# Side-chain substitutions in a minibinder for a 2Fe-2S ferredoxin

A phenylalanine flanked by acidic residues marks this site on a Micrococcales 2Fe-2S ferredoxin. It sits on a helix, beside a loop containing cysteines and glutamates. Structures and effects on binding are all computed here, and none is measured.

Target sequence: MPTVRFTTPQGDVKEIGASDGENLMKIAVQNGLPGIEGECGGEMNCATCHVYITEPWKSRMRSASVDENDLLEFDDKVCADSRLGCQVKVTAALDGMDVAIP

Starting 78-residue binder: SRLLRMLLDLRRMIEEAEREPDPERRFQAFKRAHKRYEDVLREVNRQIERVTPEERRLFEEAGRAFWIYRRARRAARQ

Predicted structure:
């Protein structure tokens, strides 16, 4: 069972266990993490599931699509490590992944 | 209703953004409208089964406008 280490906007770290292949945004929302939402349900109409994912995890996942990057540009906090959490599936290869909430 | 008023305000913001000829001011206008769209989305999610057909149509119209803008902007930058 892969685990995800979320760092909240306040700097608190929460470790949450996930099912293999589970949507990162759903994990965060189901566990009530502050600062991350999924208002469009993963339809890529909003950036409310915006997170930061750094190396080594960033290179272990599929790169963000052009559509994802275009949407992220509407967000004031976008940076090179930005992803939409609804586009990330937590797999065994990502066990222990660090995810920062902006 | 509160949702209807939010949707009508959002449509006005989008229409103003669509009329802005300067690319940078236009991007900033759409960016501001999109922040309002996220508030609308939160309200729709709170009400989901109580959203009227008119409100749903306005909500879908707004989403389509943002999608069209992002694709047009991408094409112009290439």
């Amino acid at each position: 069972m892969p685990t995800v280490r979320f760092t909240t906007p306040q700097g608190d770290v929460k470790e949450i266990g996930a099912s293999d292949g589970e949507n990162l945004m759903k994990i965060a929302v189901q566990n009530g993490l502050p600062g991350i939402e999924g208002e469009c349900g993963g339809e890529m109409n909003c950036a409310t599931c915006h997170v930061y994912i750094t190396e080594p995890w960033k290179s272990r996942m599929r790169s963000a699509s052009v559509d994802e990057n275009d949407l992220l540009e509407f967000d004031d906090k976008v940076c090179a490590d930005s992803r939409l959490g609804c586009q990330v599936k937590v797999t065994a290869a990502l066990d222990g992944m660090d995810v920062a909430i902006p | 209703s509160r949702l209807l008023r939010m949707l009508l305000d959002l449509r006005r913001m989008i229409e103003e953004a669509e009329r802005e000829p300067d690319p940078e001011r236009r991007f900033q206008a759409f960016k501001r409208a999109h922040k309002r769209y996220e508030d609308v989305l939160r309200e729709v999610n709170r009400q989901i089964e109580r959203v009227t057909p008119e409100e749903r149509r306005l909500f879908e119209e707004a989403g389509r406008a943002f999608w069209i803008y992002r694709r047009a902007r991408r094409a112009a930058r290439q």

The binder meets the target through its second helix (including positions 27 to 45) and third helix (including 53 to 77). Each candidate is made from, and compared with, the working design, meaning the best so far.

## 1. Positions 27 and 41

Binder Phe27, against target Glu73 and Phe74, changes to Leu. Binder Leu41, against target Glu39, Cys40 and Cys46, changes to Val. The result is a large predicted loss, with no reliable placement on the target. Both side chains shrink, which may loosen packing at both ends of the site.

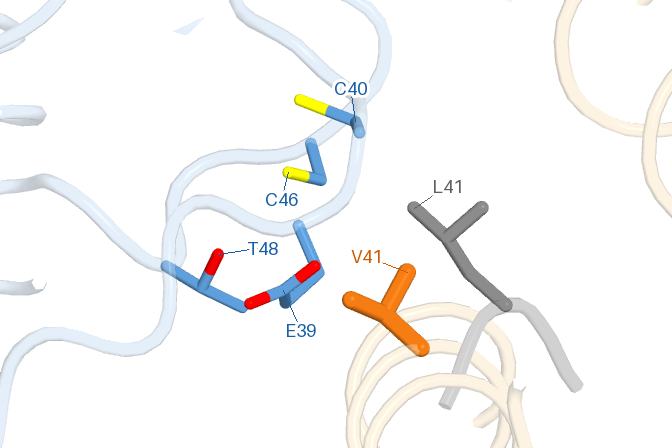
Leu41 to Val near target Glu39, Cys40 and Cys46, with the old side chain gray, the new one orange and target residues blue. These views use one predicted model apiece and draw its polar contacts as dashes; the text goes by what most predictions agree on, which may be fewer bonds.

## 2. Positions 27 and 37

The binder's Phe27 goes to Ser and its Tyr37, which rests on target Asn45, to Arg. This candidate comes out far behind in the prediction, and its position is uncertain. Removing both aromatic rings plausibly sacrifices packing surface.

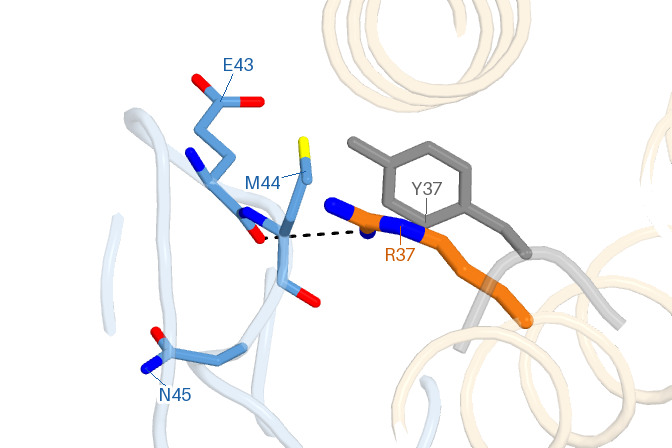
Tyr37 to Arg near target Glu43, Met44 and Asn45.

## 3. Positions 41 and 45

Leu41 to Phe alters the binder's contact with the cysteine loop, while Asn45 to Arg replaces a binder residue hydrogen-bonded to target Glu39. Predicted binding is weaker. Arg45 forms a salt bridge with Glu39, but Phe41 only grazes target Asn45, suggesting that the ring fits poorly where leucine sat.

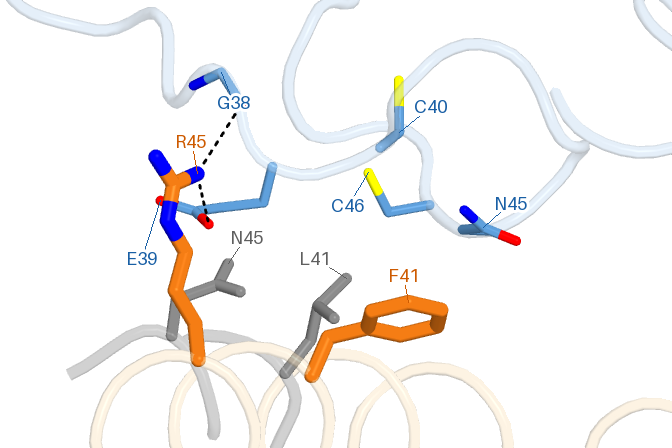
Leu41 to Phe and Asn45 to Arg near target Glu39, Cys40, Asn45 and Cys46.

## 4. Positions 31 and 41

Binder Lys31, which lies against target Phe74 and pairs with target Asp76, becomes Ile, and Leu41 at the cysteine loop becomes Lys. A large predicted loss follows, without a dependable binding geometry. Removing a salt bridge and putting charge into a nonpolar contact could each contribute.

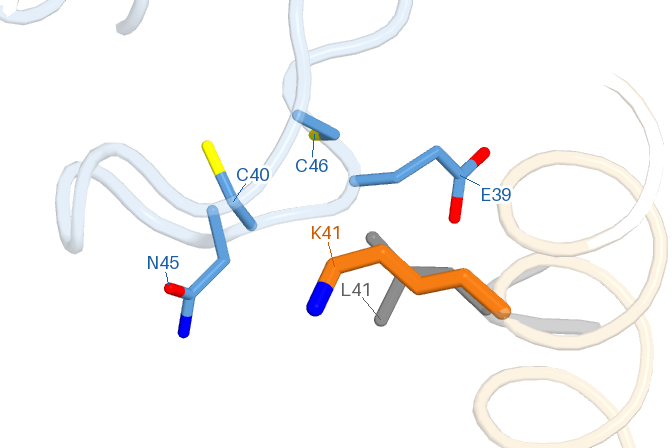
Leu41 to Lys near target Glu39, Cys40 and Cys46.

## 5. Positions 42 and 74

The binder substitutions are Arg42 to Lys and Arg74 to Pro. Arg42 pairs with target Glu37 and touches Glu39; Arg74 touches target Val66 and pairs with Asp67 and Asp70. The candidate comes out behind in the prediction. All those salt bridges vanish, as does the one from binder Arg77 to target Glu73. Proline may also distort the helix.

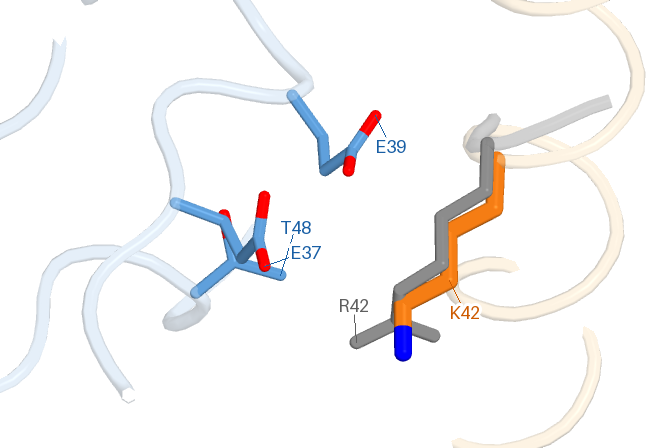
Arg42 to Lys near target Glu37 and Glu39.

## 6. Positions 31 and 34

Binder Lys31, the partner of target Asp76, changes to Met. His34, which touches target Phe74 and hydrogen-bonds to the target's Asn45 backbone, changes to Ile. Predicted binding is much weaker, and the complex is poorly defined. Neither replacement can supply the original polar interaction, a possible explanation.

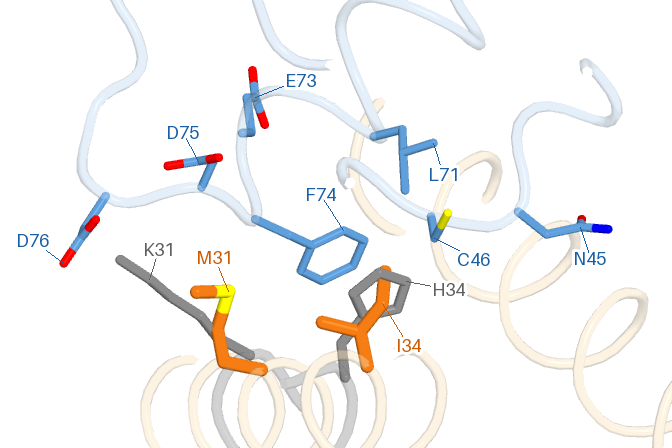
His34 to Ile and Lys31 to Met near target Asn45, Phe74 and Asp76.

## 7. Positions 38 and 63

Binder Glu38, which touches target Cys46 and Thr48 and hydrogen-bonds to the Ala47 backbone, becomes Val. Gly63, without a steady contact, becomes Ile. This brings a predicted gain and a new working design. Val38 only brushes Thr48, but Ile63 rests on target Asn45, and binder Trp67 now engages target Met44, Asn45 and Asp67. Added packing may be responsible, as may removing an acid from beside an acidic target.

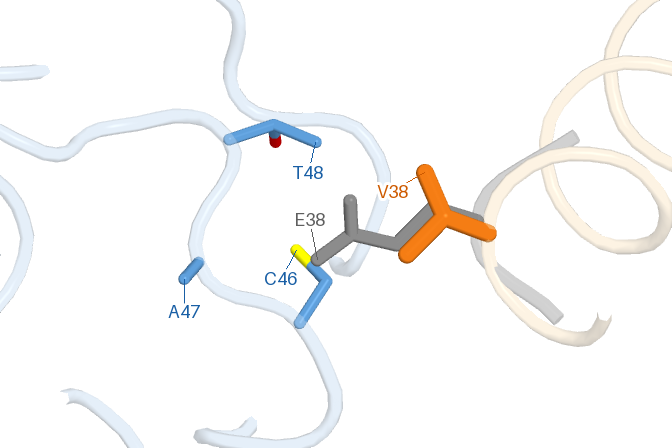
Glu38 to Val near target Cys46, Ala47 and Thr48.

## 8. Positions 35, 48, 53 and 64

Binder Lys35, paired with target Asp76, goes to His. Three residues lacking steady contacts also change: Ile48 to Arg in a loop, Pro53 to Ala and Arg64 to Pro. The candidate comes out ahead in the prediction, and all four are carried forward. His35 hydrogen-bonds to the target's Phe74 backbone, and binder Arg71 gains a salt bridge to target Asp67. The other three remain off the interface, so any effect from them is presumably indirect.

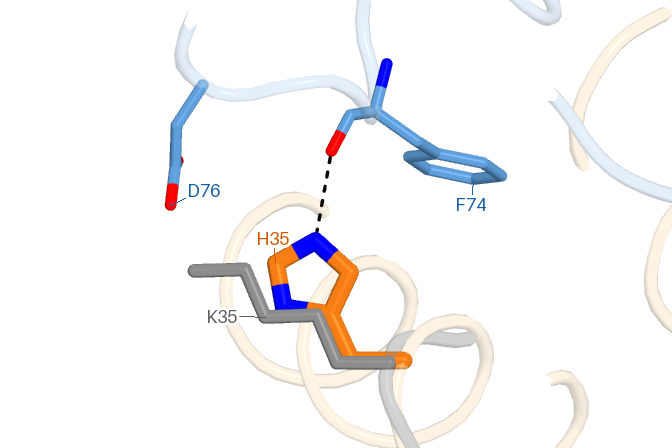
Lys35 to His near target Phe74 and Asp76.

## 9. Positions 40 and 60

Val40 to Thr and Glu60 to Asp alter binder residues with no steady target contact. Predicted binding is stronger, and both enter the working design. Neither new residue engages the target, so contacts do not explain the gain.

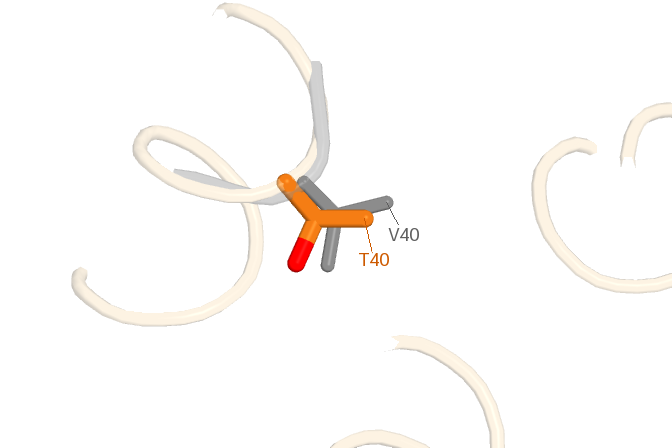
Val40 to Thr, with no target residue close enough to draw.

## 10. Positions 27, 30, 70 and 71

Three binder residues touching target Phe74 change: Phe27 to Ile, Phe30 to Leu and Arg70 to Ser. Arg71, paired with target Asp67, becomes Pro. The predicted loss is large, and no trustworthy placement emerges. Thinner packing around Phe74 and a further helical proline are both plausible causes.

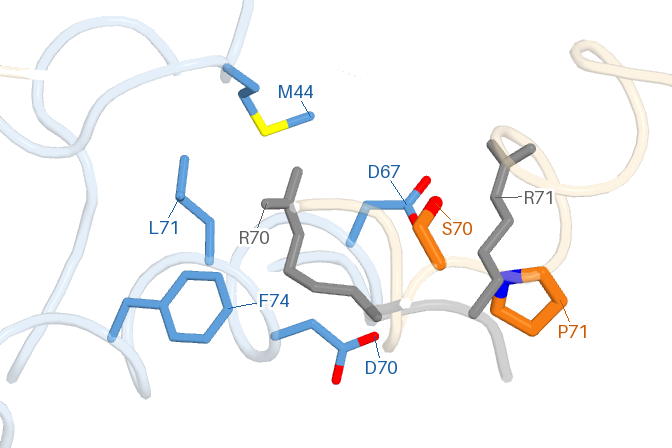
Arg70 to Ser and Arg71 to Pro, superimposed on the working design near target Asp67, Asp70 and Phe74.

## 11. Positions 35, 38, 41 and 64

Binder His35, bonded to the target's Phe74 backbone, reverts to Lys, and noncontacting Pro64 to Arg. Val38, now against target Cys46, becomes Thr, and neighboring Leu41 becomes Tyr. The candidate falls behind in the prediction. Lys35 regains target Asp76, and Tyr41 keeps the loop contacts while hydrogen-bonding to target Asn45. However, Thr38 misses Cys46, binder Phe30 leaves Phe74, and His34 loses its backbone bond, perhaps outweighing the additions.

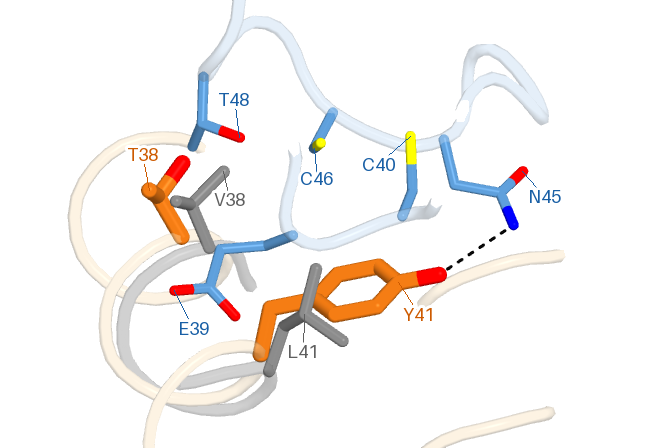
Leu41 to Tyr and Val38 to Thr near target Cys40, Asn45, Cys46 and Thr48.

## 12. Positions 42, 63, 71 and 74

Three binder arginines paired with target acids change: Arg42 to Tyr, Arg71 to Lys and Arg74 to Val. Ile63, against target Asn45, becomes Arg. Predicted binding is far weaker. Lys71 retains target Asp67, but the salt bridges from 42 and 74 disappear, and Arg63 makes only glancing contact. The binder shifts and Leu41 leaves both target cysteines, suggesting that the replaced residues help position it.

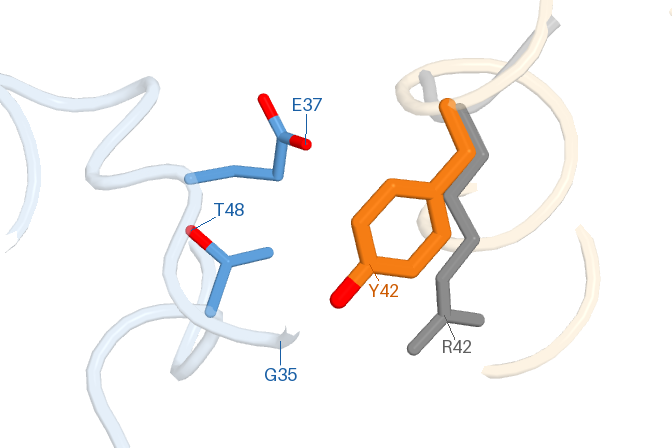
Arg42 to Tyr near target Glu37 and Thr48, with the two designs superimposed.

## 13. Positions 37, 42, 70 and 73

Binder Tyr37, against target Asn45, becomes Trp, and Arg70, against target Asp70, Leu71 and Phe74, becomes Ile. Arg42 to His and Arg73 to Ala replace the partners of target Glu37 and Glu73. Predicted binding is essentially unchanged, and the working design stays. Ile70 preserves the packing, Trp37 additionally reaches target Cys46, and His42 hydrogen-bonds to target Glu39. These additions may offset the lost salt bridges.

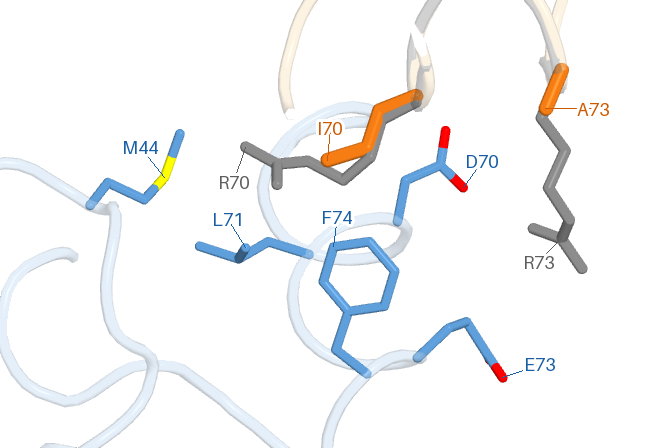
Arg70 to Ile and Arg73 to Ala near target Asp70, Leu71, Glu73 and Phe74.

## 14. Positions 41 and 73

Binder Leu41 at the cysteine loop goes to Val, and Arg73, paired with target Glu73, to His. The prediction puts this candidate far behind. His73 hardly reaches Glu73, and both Val41 and Val38 miss target Cys46. Since candidate 13 tolerates losing Arg73, the shorter residue at 41 is suspect, although that candidate may contain compensating substitutions.

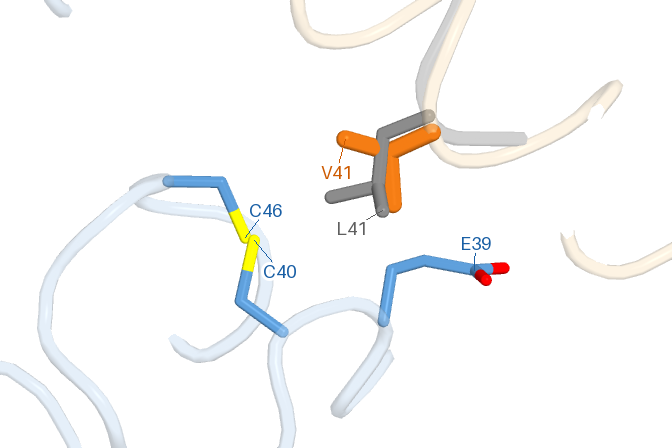
Leu41 to Val near target Glu39, Cys40 and Cys46.

## 15. Positions 27, 38, 41 and 63

Binder Phe27, beside target Phe74, becomes His. At the target's loop, Leu41 becomes Ser, Val38 reverts to Glu and Ile63 to Gly. A large predicted loss results. Glu38 recovers its original contacts and the Gly63 backbone bonds to target Asn45, but Ser41 leaves the cysteines, His27 misses target Glu73, and binder Trp67 releases target Met44 and Asn45. Reduced nonpolar packing is a likely cause.

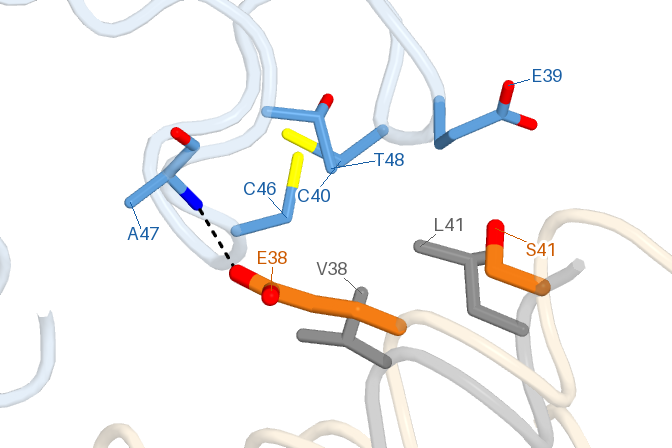
Val38 to Glu and Leu41 to Ser near target Glu39, Cys40, Cys46 and Thr48.

## 16. Positions 42 and 74

Binder Arg42, paired with target Glu37, changes to His, and Arg74, paired with target Asp67 and Asp70, to Tyr. Predicted binding weakens. His42 hydrogen-bonds to target Glu39, while Tyr74 keeps only target Val66. Because His42 also appears in the neutral candidate 13, the missing charge at 74 is the likelier cause.

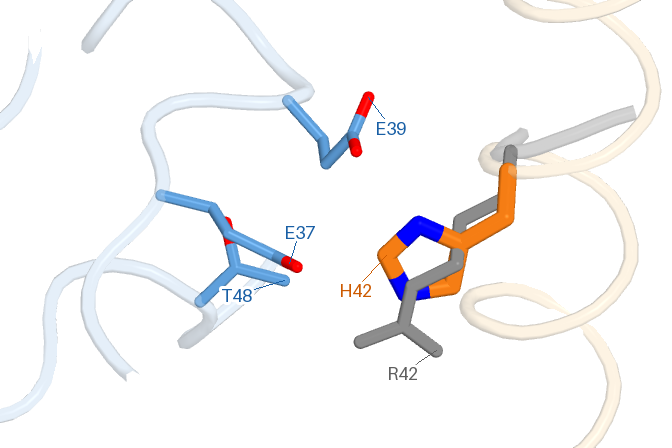
Arg42 to His near target Glu37 and Glu39.

## 17. Positions 31 and 73

Lys31 to Asn and Arg73 to Val replace the binder's partners for target Asp76 and Glu73. The candidate comes out far behind in the prediction. Asn31 still touches target Phe74, but both salt bridges go, and binder Phe27 and Val38 lose target Glu73 and Cys46, respectively. Removing both charges may leave this acidic edge poorly matched.

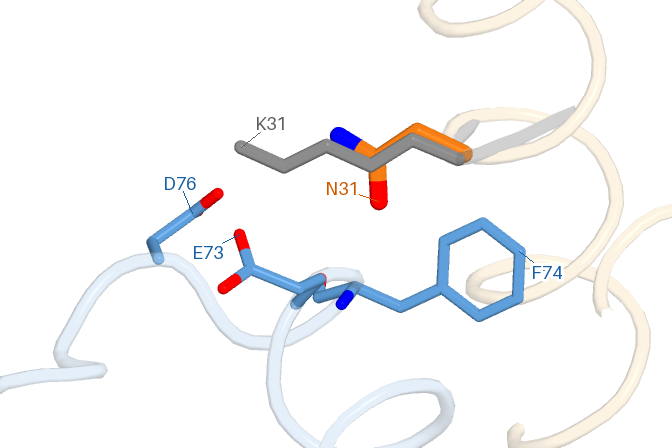
Lys31 to Asn near target Glu73, Phe74 and Asp76.

## 18. Positions 27, 41, 66 and 70

Binder Phe27 and Arg70, both against target Phe74, become Leu and Gln, while Phe66, which skims it, becomes Tyr. Leu41 at the cysteine loop becomes Val. Predicted binding is much weaker, with no credible placement. The substitutions shared with candidate 1 may suffice to explain this.

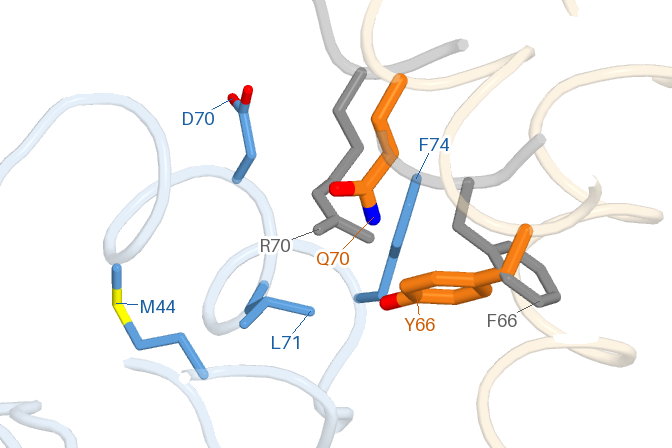
Arg70 to Gln and Phe66 to Tyr near target Asp70, Leu71 and Phe74.

## 19. Positions 35 and 74

Binder His35, bonded to the target's Phe74 backbone, goes to Tyr, and Arg74, paired with target Asp67 and Asp70, to Ile. The predicted loss is large. Tyr35 bonds to the target's Asp76 backbone instead, Ile74 keeps only target Val66, and binder Ile63, Trp67 and Arg70 each lose packing. Without the Arg74 salt bridges, the third helix may sit less securely.

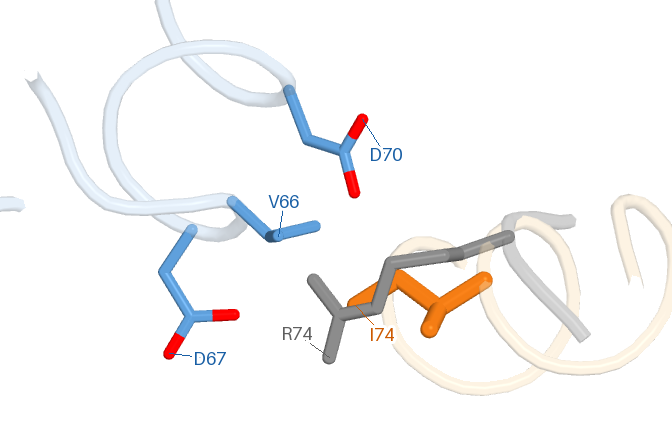
Arg74 to Ile near target Val66, Asp67 and Asp70.

## The best design and what the target favors

Candidate 9 is the best overall, carrying the substitutions from candidates 7, 8 and 9. It comes out far ahead of the start in the prediction, with a confidently modelled interface.

Final binder sequence: SRLLRMLLDLRRMIEEAEREPDPERRFQAFKRAHHRYVDTLREVNRQRERVTAEERRLFDEAIPAFWIYRRARRAARQ

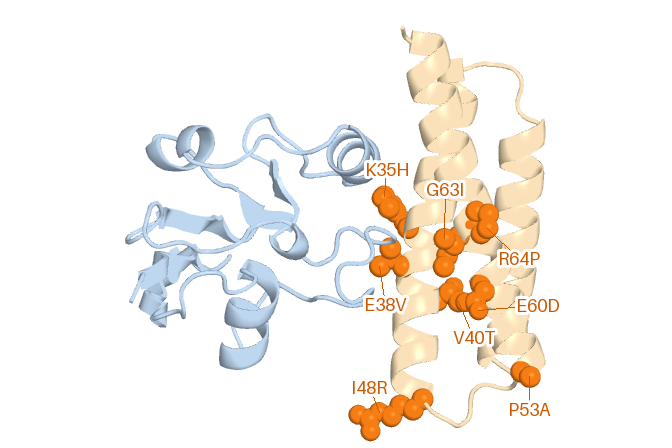
The final complex, with the target pale blue, the binder pale orange and side chains that differ from the start as orange spheres.

Substitutions always come in groups, so individual preferences are inferred. The predictions favor enclosing target Phe74 with binder Phe27, Phe30, Lys31, His34, Tyr69 and a side chain at 70 that offers nonpolar packing, such as Arg or Ile. At the cysteine loop they favor leucine at binder position 41, where every smaller, aromatic or charged replacement accompanies a predicted loss. Binder Val38, Ile63, Trp67 and an aromatic residue at 37 extend this packing, while binder Asn45 hydrogen-bonds to target Glu39.

Around these contacts, the predictions favor positive charge facing target acids, most consistently binder Arg74 toward Asp67 and Asp70, and Lys31 toward Asp76. Binder Arg42 and Arg73 appear replaceable in some combinations, and His35 can stand in for lysine. The changes to avoid are shrinking Phe27, replacing Leu41, and removing the charge at binder position 31 or 74.